The target was a 4Fe-4S ferredoxin from Prosthecochloris, or possibly one domain of it. Ferredoxins are iron-sulfur proteins that carry electrons.

The site combined an arginine-rich stretch near the N-terminus with short helices and cysteine-bearing loops, offering both charged and nonpolar side chains.

Target sequence: MSDTAKKRRRGRLTVPRKEIAWYPTIEPDACNSCCSCYDFCPKGVFASGEVEGLRRRPKMEVTQPYNCIVLCTACEKVCAAGAISFPKREDFERYVEYYE

The starting design, a helical minibinder of 93 residues: GDEDERNDRFRLRIIERIRRFLENGIYNPREARRVIREIVRMAREAGDEDIEAFARRLLKRLESGKLTPRELKKFFEAFLEWLEAFPRDLQDQ

Backbone model:
Amino acid sequence: MSDTAKKRRRGRLTVPRKEIAWYPTIEPDACNSCCSCYDFCPKGVFASGEVEGLRRRPKMEVTQPYNCIVLCTACEKVCAAGAISFPKREDFERYVEYYE
Amino acid sequence: GDEDERNDRFRLRIIERIRRFLENGIYNPREARRVIREIVRMAREAGDEDIEAFARRLLKRLESGKLTPRELKKFFEAFLEWLEAFPRDLQDQ
């Protein structure tokens, strides 16, 4: 285990976070309001949206997109409905610089 | 510096504990709760508020009894991916 774990480098963003369009997108027609993304993410990216019509549980929304860690896609695994998608990683790797 | 190295070792210990749980393949809810309680203690000791908050949220979900073994596996896998995604500096941005 420890022999395969590499020493993690420090990293920084090459531009301000709000200039980087990396965050999840929730497809509202696919979302089943299970709240797993909200329960999972410690960065507060998600919240319940407003009630629409007669639904008892509102759809999940991305309310704090810039709290999402650049290149992170972990919440996709807990969305059983497959409603969460992310941009292509290769289009965003230039925004992360590793040093030390 | 020294704080960054200490936090790196702390994160590696948590990653190893999660990997060991996943490798056993059983996904026992009682064992999952023990692992997560240990992670809560380790995160509190290290002062990592994000990991502590996540572990406490997952523990509350586990204690409700509503997670199937498949869902429990997916939450642990997602937590592992989140922990391994980046250097700590990026997680604070």

All structures and binding effects here were predicted from modelled interfaces, and none was measured. Each candidate carried one replacement in the binder and was compared with the reference, the best design up to that point, beginning with the starting design.

## Candidate 1: position 75

The first replacement was F to M at position 75, in the binder's fourth helix, where the ring lay against target S36, F40 and V78. The candidate came out behind in the prediction and was set aside. Methionine reached only V78, and the binder shifted on the target. A flexible chain probably filled this space less well than a flat phenyl ring.

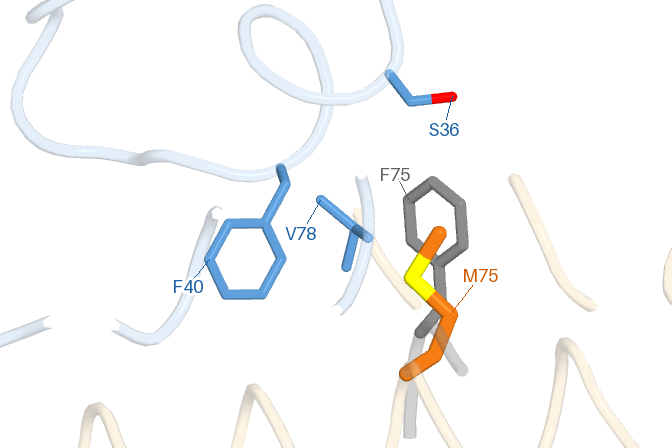
F to M at position 75 near target S36, F40 and V78, with the old side chain gray, the new one orange and target residues blue. Dashes in these pictures mark polar contacts in a single prediction; the text goes by what most predictions agree on, which may be fewer bonds.

## Candidate 2: position 54

In the third helix, binder F54 rested on target F40 and P42. Replacing F with E at position 54 put the candidate behind in the prediction, so phenylalanine stayed. Glutamate kept the contact with P42 but lost F40. The likely cost was exchanging ring-to-ring packing for a charge beside a nonpolar patch.

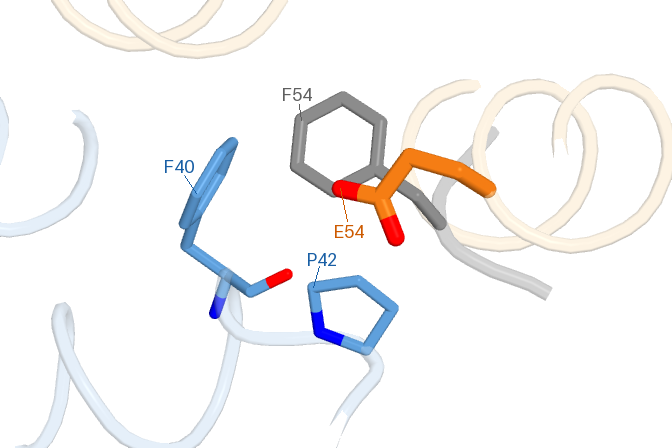
F to E at position 54, with target F40 and P42.

## Candidate 3: position 75

Next came F to V at position 75, again removing the ring that met target S36, F40 and V78. This candidate came out behind the reference in the prediction. Valine only grazed V78. Although hydrophobic, it was apparently too short to span the patch.

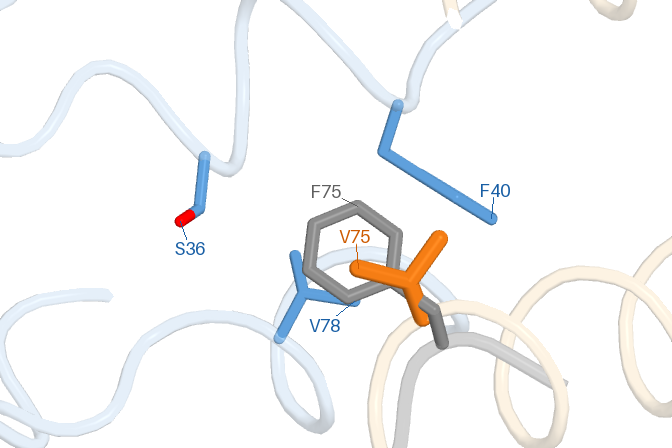
F to V at position 75, with target S36, F40 and V78.

## Candidate 4: position 86

This candidate changed F to W at position 86, a loop residue after the fourth helix that touched target I69, L71 and C72. It came out about level in the prediction, and the reference was kept. Tryptophan made no lasting contact with the target, suggesting that the original packing mattered little. A new salt bridge between binder D8 and target R10 may also have offset the loss.

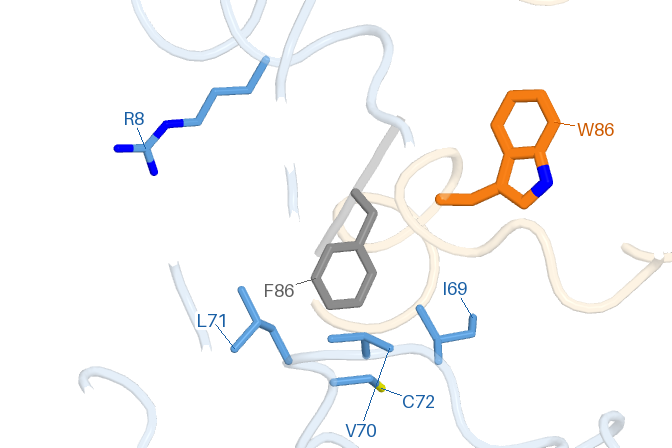
F to W at position 86, with target R8, I69, V70, L71 and C72.

## Candidate 5: position 50

Binder D50, in the third helix, formed a salt bridge with target K43. Changing D to Q at position 50 left the prediction essentially unchanged, and aspartate was retained. The neutral glutamine merely brushed K43. Ion pairs exposed to water often contribute little, which may have been the case here.

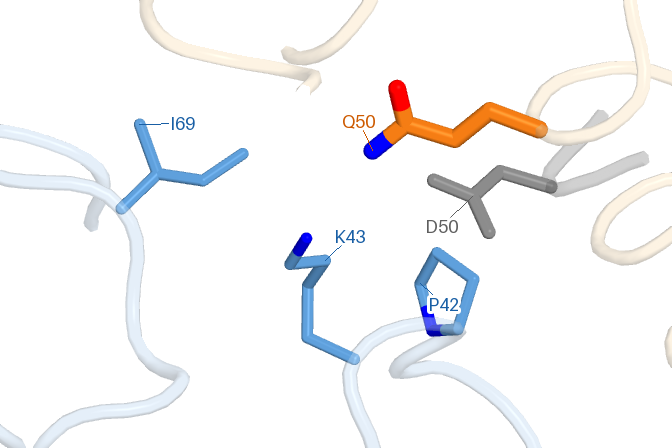
D to Q at position 50, with target P42, K43 and I69.

## Candidate 6: position 57

The replacement was R to T at position 57, in the third helix. The arginine had hydrogen-bonded to the backbone of target Y38 and lain against D39. In the prediction, the candidate fell behind and was dropped. Threonine still touched D39, but the hydrogen bond was gone, as was packing between binder W82 and target I69. Reaching the target backbone seemed to require a long donor side chain.

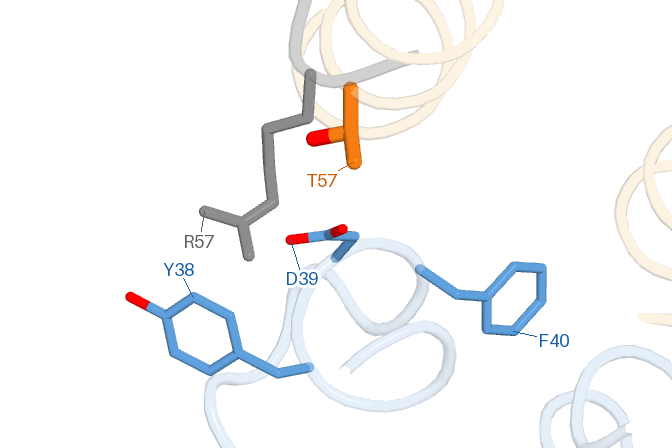
R to T at position 57, with target Y38, D39 and F40.

## Candidate 7: position 80

Here the change was L to V at position 80, a fourth-helix residue with no stable target contact. The candidate came out far ahead in the prediction and became the reference. Valine did not touch the target either, but elsewhere binder D8 formed a salt bridge with target R8, binder D50 met target P42, and binder W82 met target K43. The smaller side chain may have let the helices settle differently, although the contacts did not establish a cause.

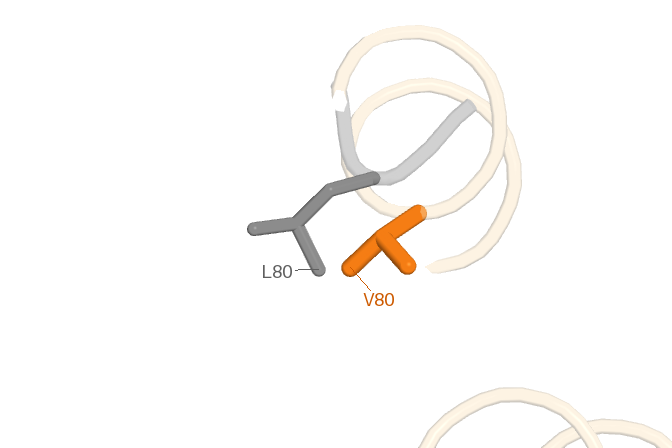
L to V at position 80, with no target residue close enough to be drawn.

## Candidate 8: position 87

On this new reference, binder P87 began the fifth helix and sat against target R9, R10 and Y98. With P changed to E at position 87, the candidate came out far behind in the prediction and was discarded. Glutamate found no steady partner despite the target's arginines. The binder moved, and its D50 lost target P42 and K43. A charged group may have been poorly accommodated where a nonpolar one had packed.

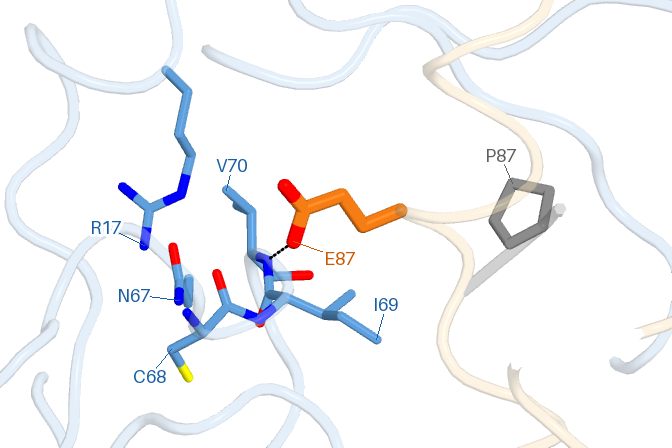
P to E at position 87, with the old binder laid onto the new pose, near target R17, N67, C68, I69 and V70.

## Candidate 9: position 57

Binder R57 now hydrogen-bonded to the backbone of target Y38, D39 and C41, and lay along Y38 and D39. The replacement R to A at position 57 landed far behind in the prediction, so arginine remained. Alanine scarcely reached D39 and had no side-chain donor. As with threonine, losing the bonds to the target backbone was the probable cause.

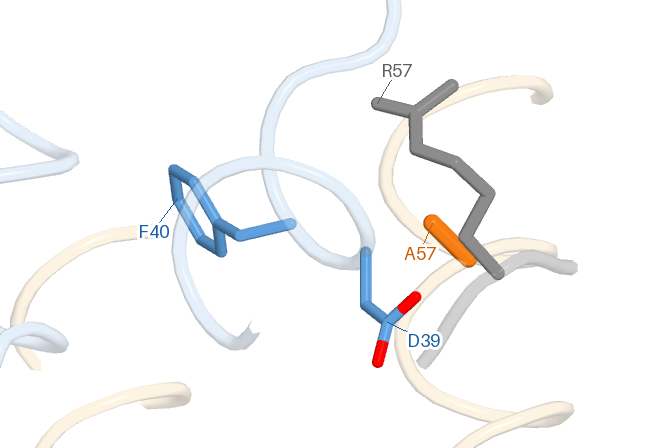
R to A at position 57, with the old binder laid onto the new pose, near target D39 and F40.

## Candidate 10: position 90

In the fifth helix, binder L90 covered target G11, R12, L13 and V96. The change from L to V at position 90 came out neither ahead nor behind in the prediction and was not adopted. Valine held G11 and L13 while giving up R12 and V96. A smaller hydrophobic group appeared sufficient on these strands.

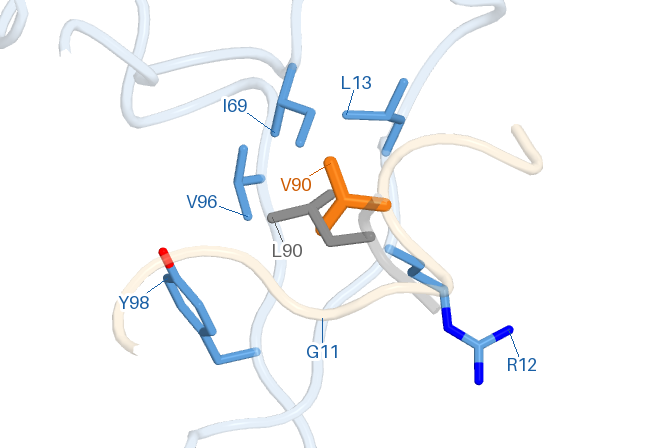
L to V at position 90, with target G11, R12, L13, I69, V96 and Y98.

## Candidate 11: position 86

This candidate carried F to Y at position 86, where the loop's phenyl ring touched target I69, L71 and C72. The prediction placed it roughly even with the reference, which stood. Tyrosine preserved that packing and added a hydrogen bond to the backbone of target T73, while binder R57 lost its bond to target Y38. Together with the tryptophan result, this suggested a position tolerant of different aromatic rings.

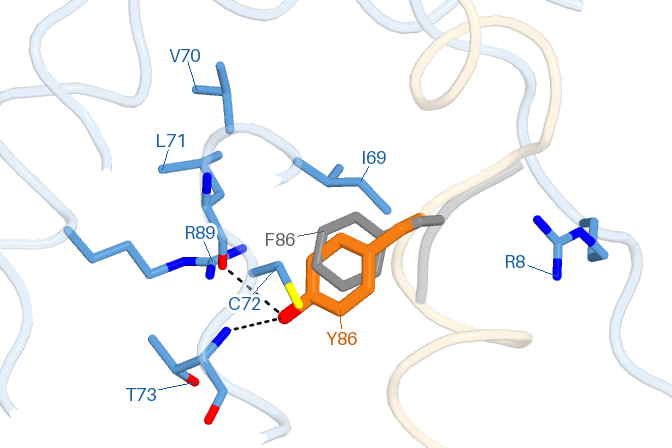
F to Y at position 86, with target I69, L71, C72 and T73 among the residues drawn.

## Candidate 12: position 61

Binder R61, in the third helix, made a hydrogen bond to target S36 and a salt bridge with D39. Changing R to Y at position 61 sent the candidate far behind in the prediction, and arginine was kept. Tyrosine leaned on D39 but made neither polar interaction, and binder D50 also lost its hold on target P42 and K43. A neutral ring was probably a poor substitute for a positive charge facing aspartate.

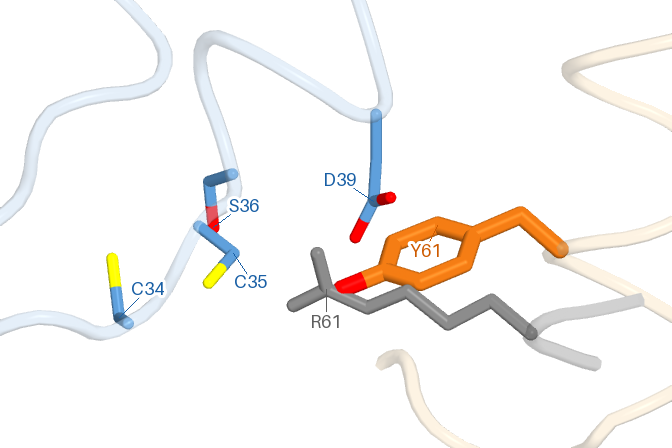
R to Y at position 61, with target C34, C35, S36 and D39.

## Candidate 13: position 75

The next replacement was F to R at position 75, whose ring by now touched target S36, D39, F40 and V78. It came out far behind in the prediction and was abandoned. Arginine packed against S36 and hydrogen-bonded to it, but lost the rest, while binder R61 lost its own bond to S36. The new polar contact apparently could not repay the nonpolar packing given up.

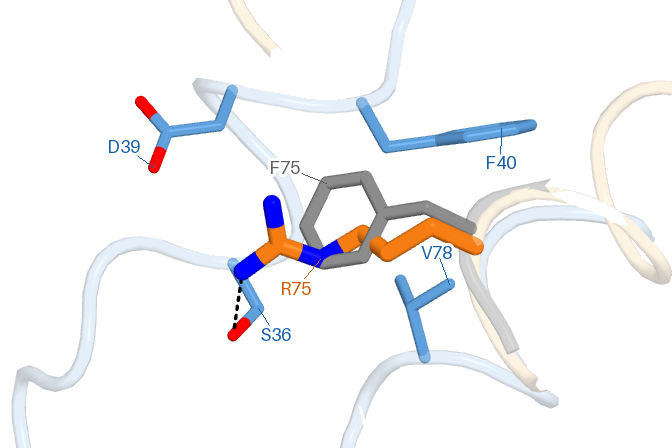
F to R at position 75, with target S36, D39, F40 and V78.

## Candidate 14: position 85

In the loop after the fourth helix, binder A85 only brushed target Y98. With A changed to L at position 85, the candidate came out ahead in the prediction and took over as the reference, keeping V80. Leucine packed against target C72, and in the first helix binder D4 and L12 gained packing on target R10 and R8, respectively. The longer side chain probably covered nonpolar surface beyond alanine's reach.

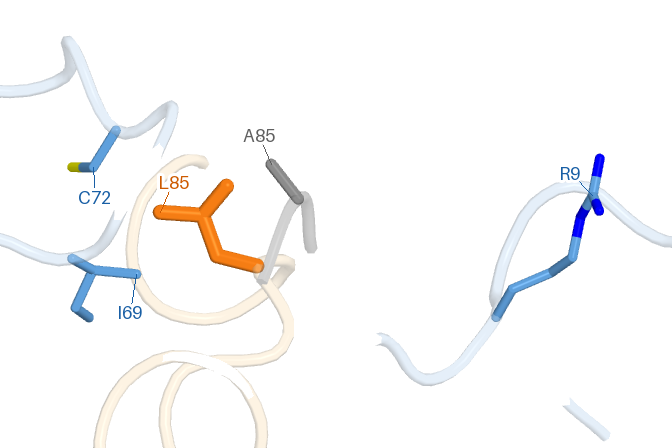
A to L at position 85, with target R9, I69 and C72.

## Candidate 15: position 75

This candidate changed F to W at position 75, where the ring still met target S36, D39, F40 and V78. It finished far behind in the prediction, leaving phenylalanine in place. Tryptophan touched the same residues, so the local contacts did not explain the result. Its extra bulk may have disturbed the fit, since binder L12 lost target R8 and binder Q93 lost target L13.

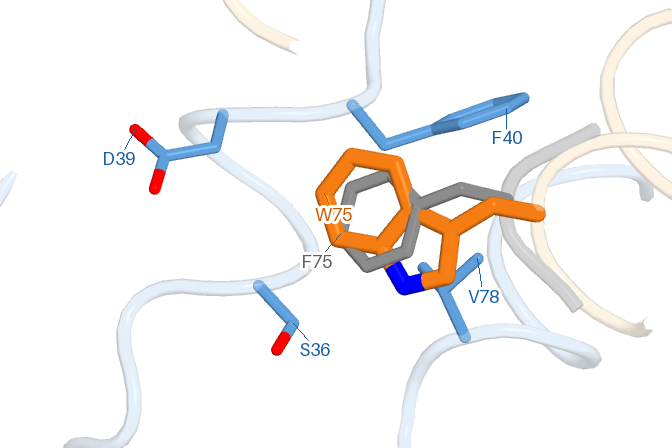
F to W at position 75, with target S36, D39, F40 and V78.

## Candidate 16: position 91

Binder Q91, in the fifth helix, lay against target K43. The replacement Q to H at position 91 came out about level in the prediction and was not carried forward. Histidine kept K43 and also reached target I69, while binder L12 lost target R8. These similarly sized polar side chains seemed to serve equally well.

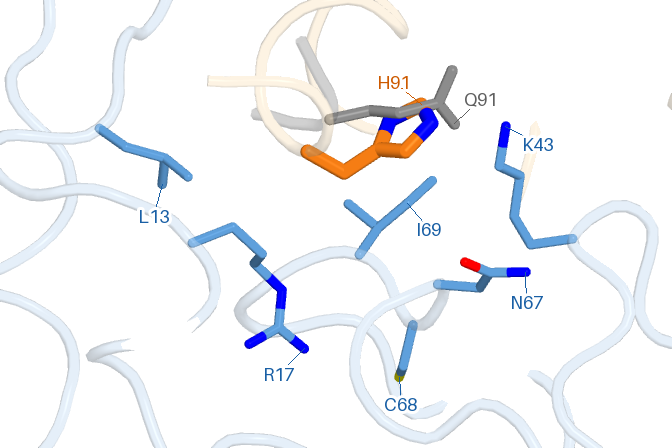
Q to H at position 91, with target K43 and I69 among the residues drawn.

## Candidate 17: position 87

In the current reference, binder P87 rested on target I69. Changing P to L at position 87 made little difference to the prediction, and proline stayed. Leucine only skimmed target R8 and R9, and binder D89 lost a hydrogen bond to target Y99. The proline ring thus seemed dispensable, and glutamate's charge was the likelier problem earlier, although that comparison used a different reference.

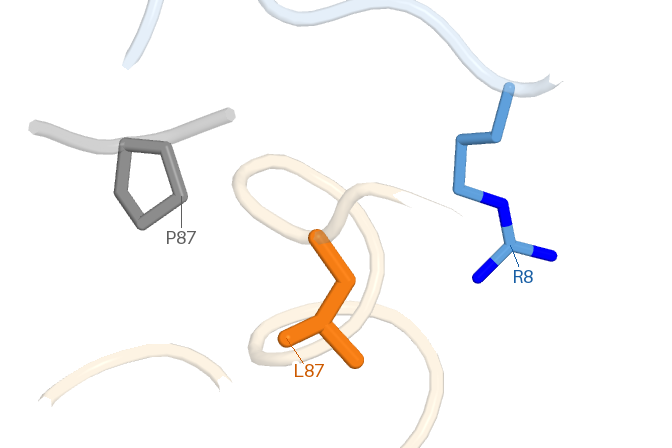
P to L at position 87, with the old binder laid onto the new pose, near target R8.

## The design and its target

The best design was candidate 14, carrying L to V at position 80 and A to L at position 85. It came out far ahead of the starting design in the prediction, and its interface was modelled with confidence.

Final sequence: GDEDERNDRFRLRIIERIRRFLENGIYNPREARRVIREIVRMAREAGDEDIEAFARRLLKRLESGKLTPRELKKFFEAFVEWLELFPRDLQDQ

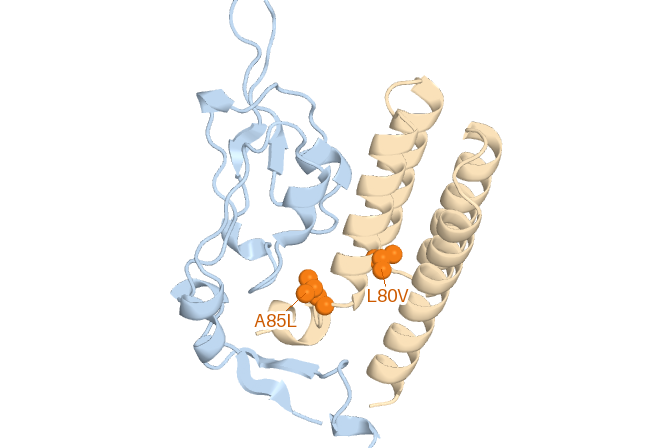
The whole final complex, with the target pale blue, the binder pale orange and the side chains that differ from the start as orange spheres.

The predictions favored an interface centered on the target stretch from S36 to P42. Binder positions 54 and 75 did best with phenylalanine against target F40, with F54 also covering P42 and F75 covering V78. Long, positively charged donors were favored beside them: binder R57 for the target backbone around D39, and binder R61 for the side chains of target S36 and D39. Leucine was preferred to alanine at binder position 85, against target C72, and valine to leucine at position 80, away from the contact surface.

Binder positions 50, 86, 90 and 91 tolerated the replacements tried, and position 87 accepted leucine. The predictions argued against glutamate at 54 or 87, short side chains at 57, tyrosine at 61, and any smaller, more flexible, charged or bulkier substitute tried for the phenyl ring at 75.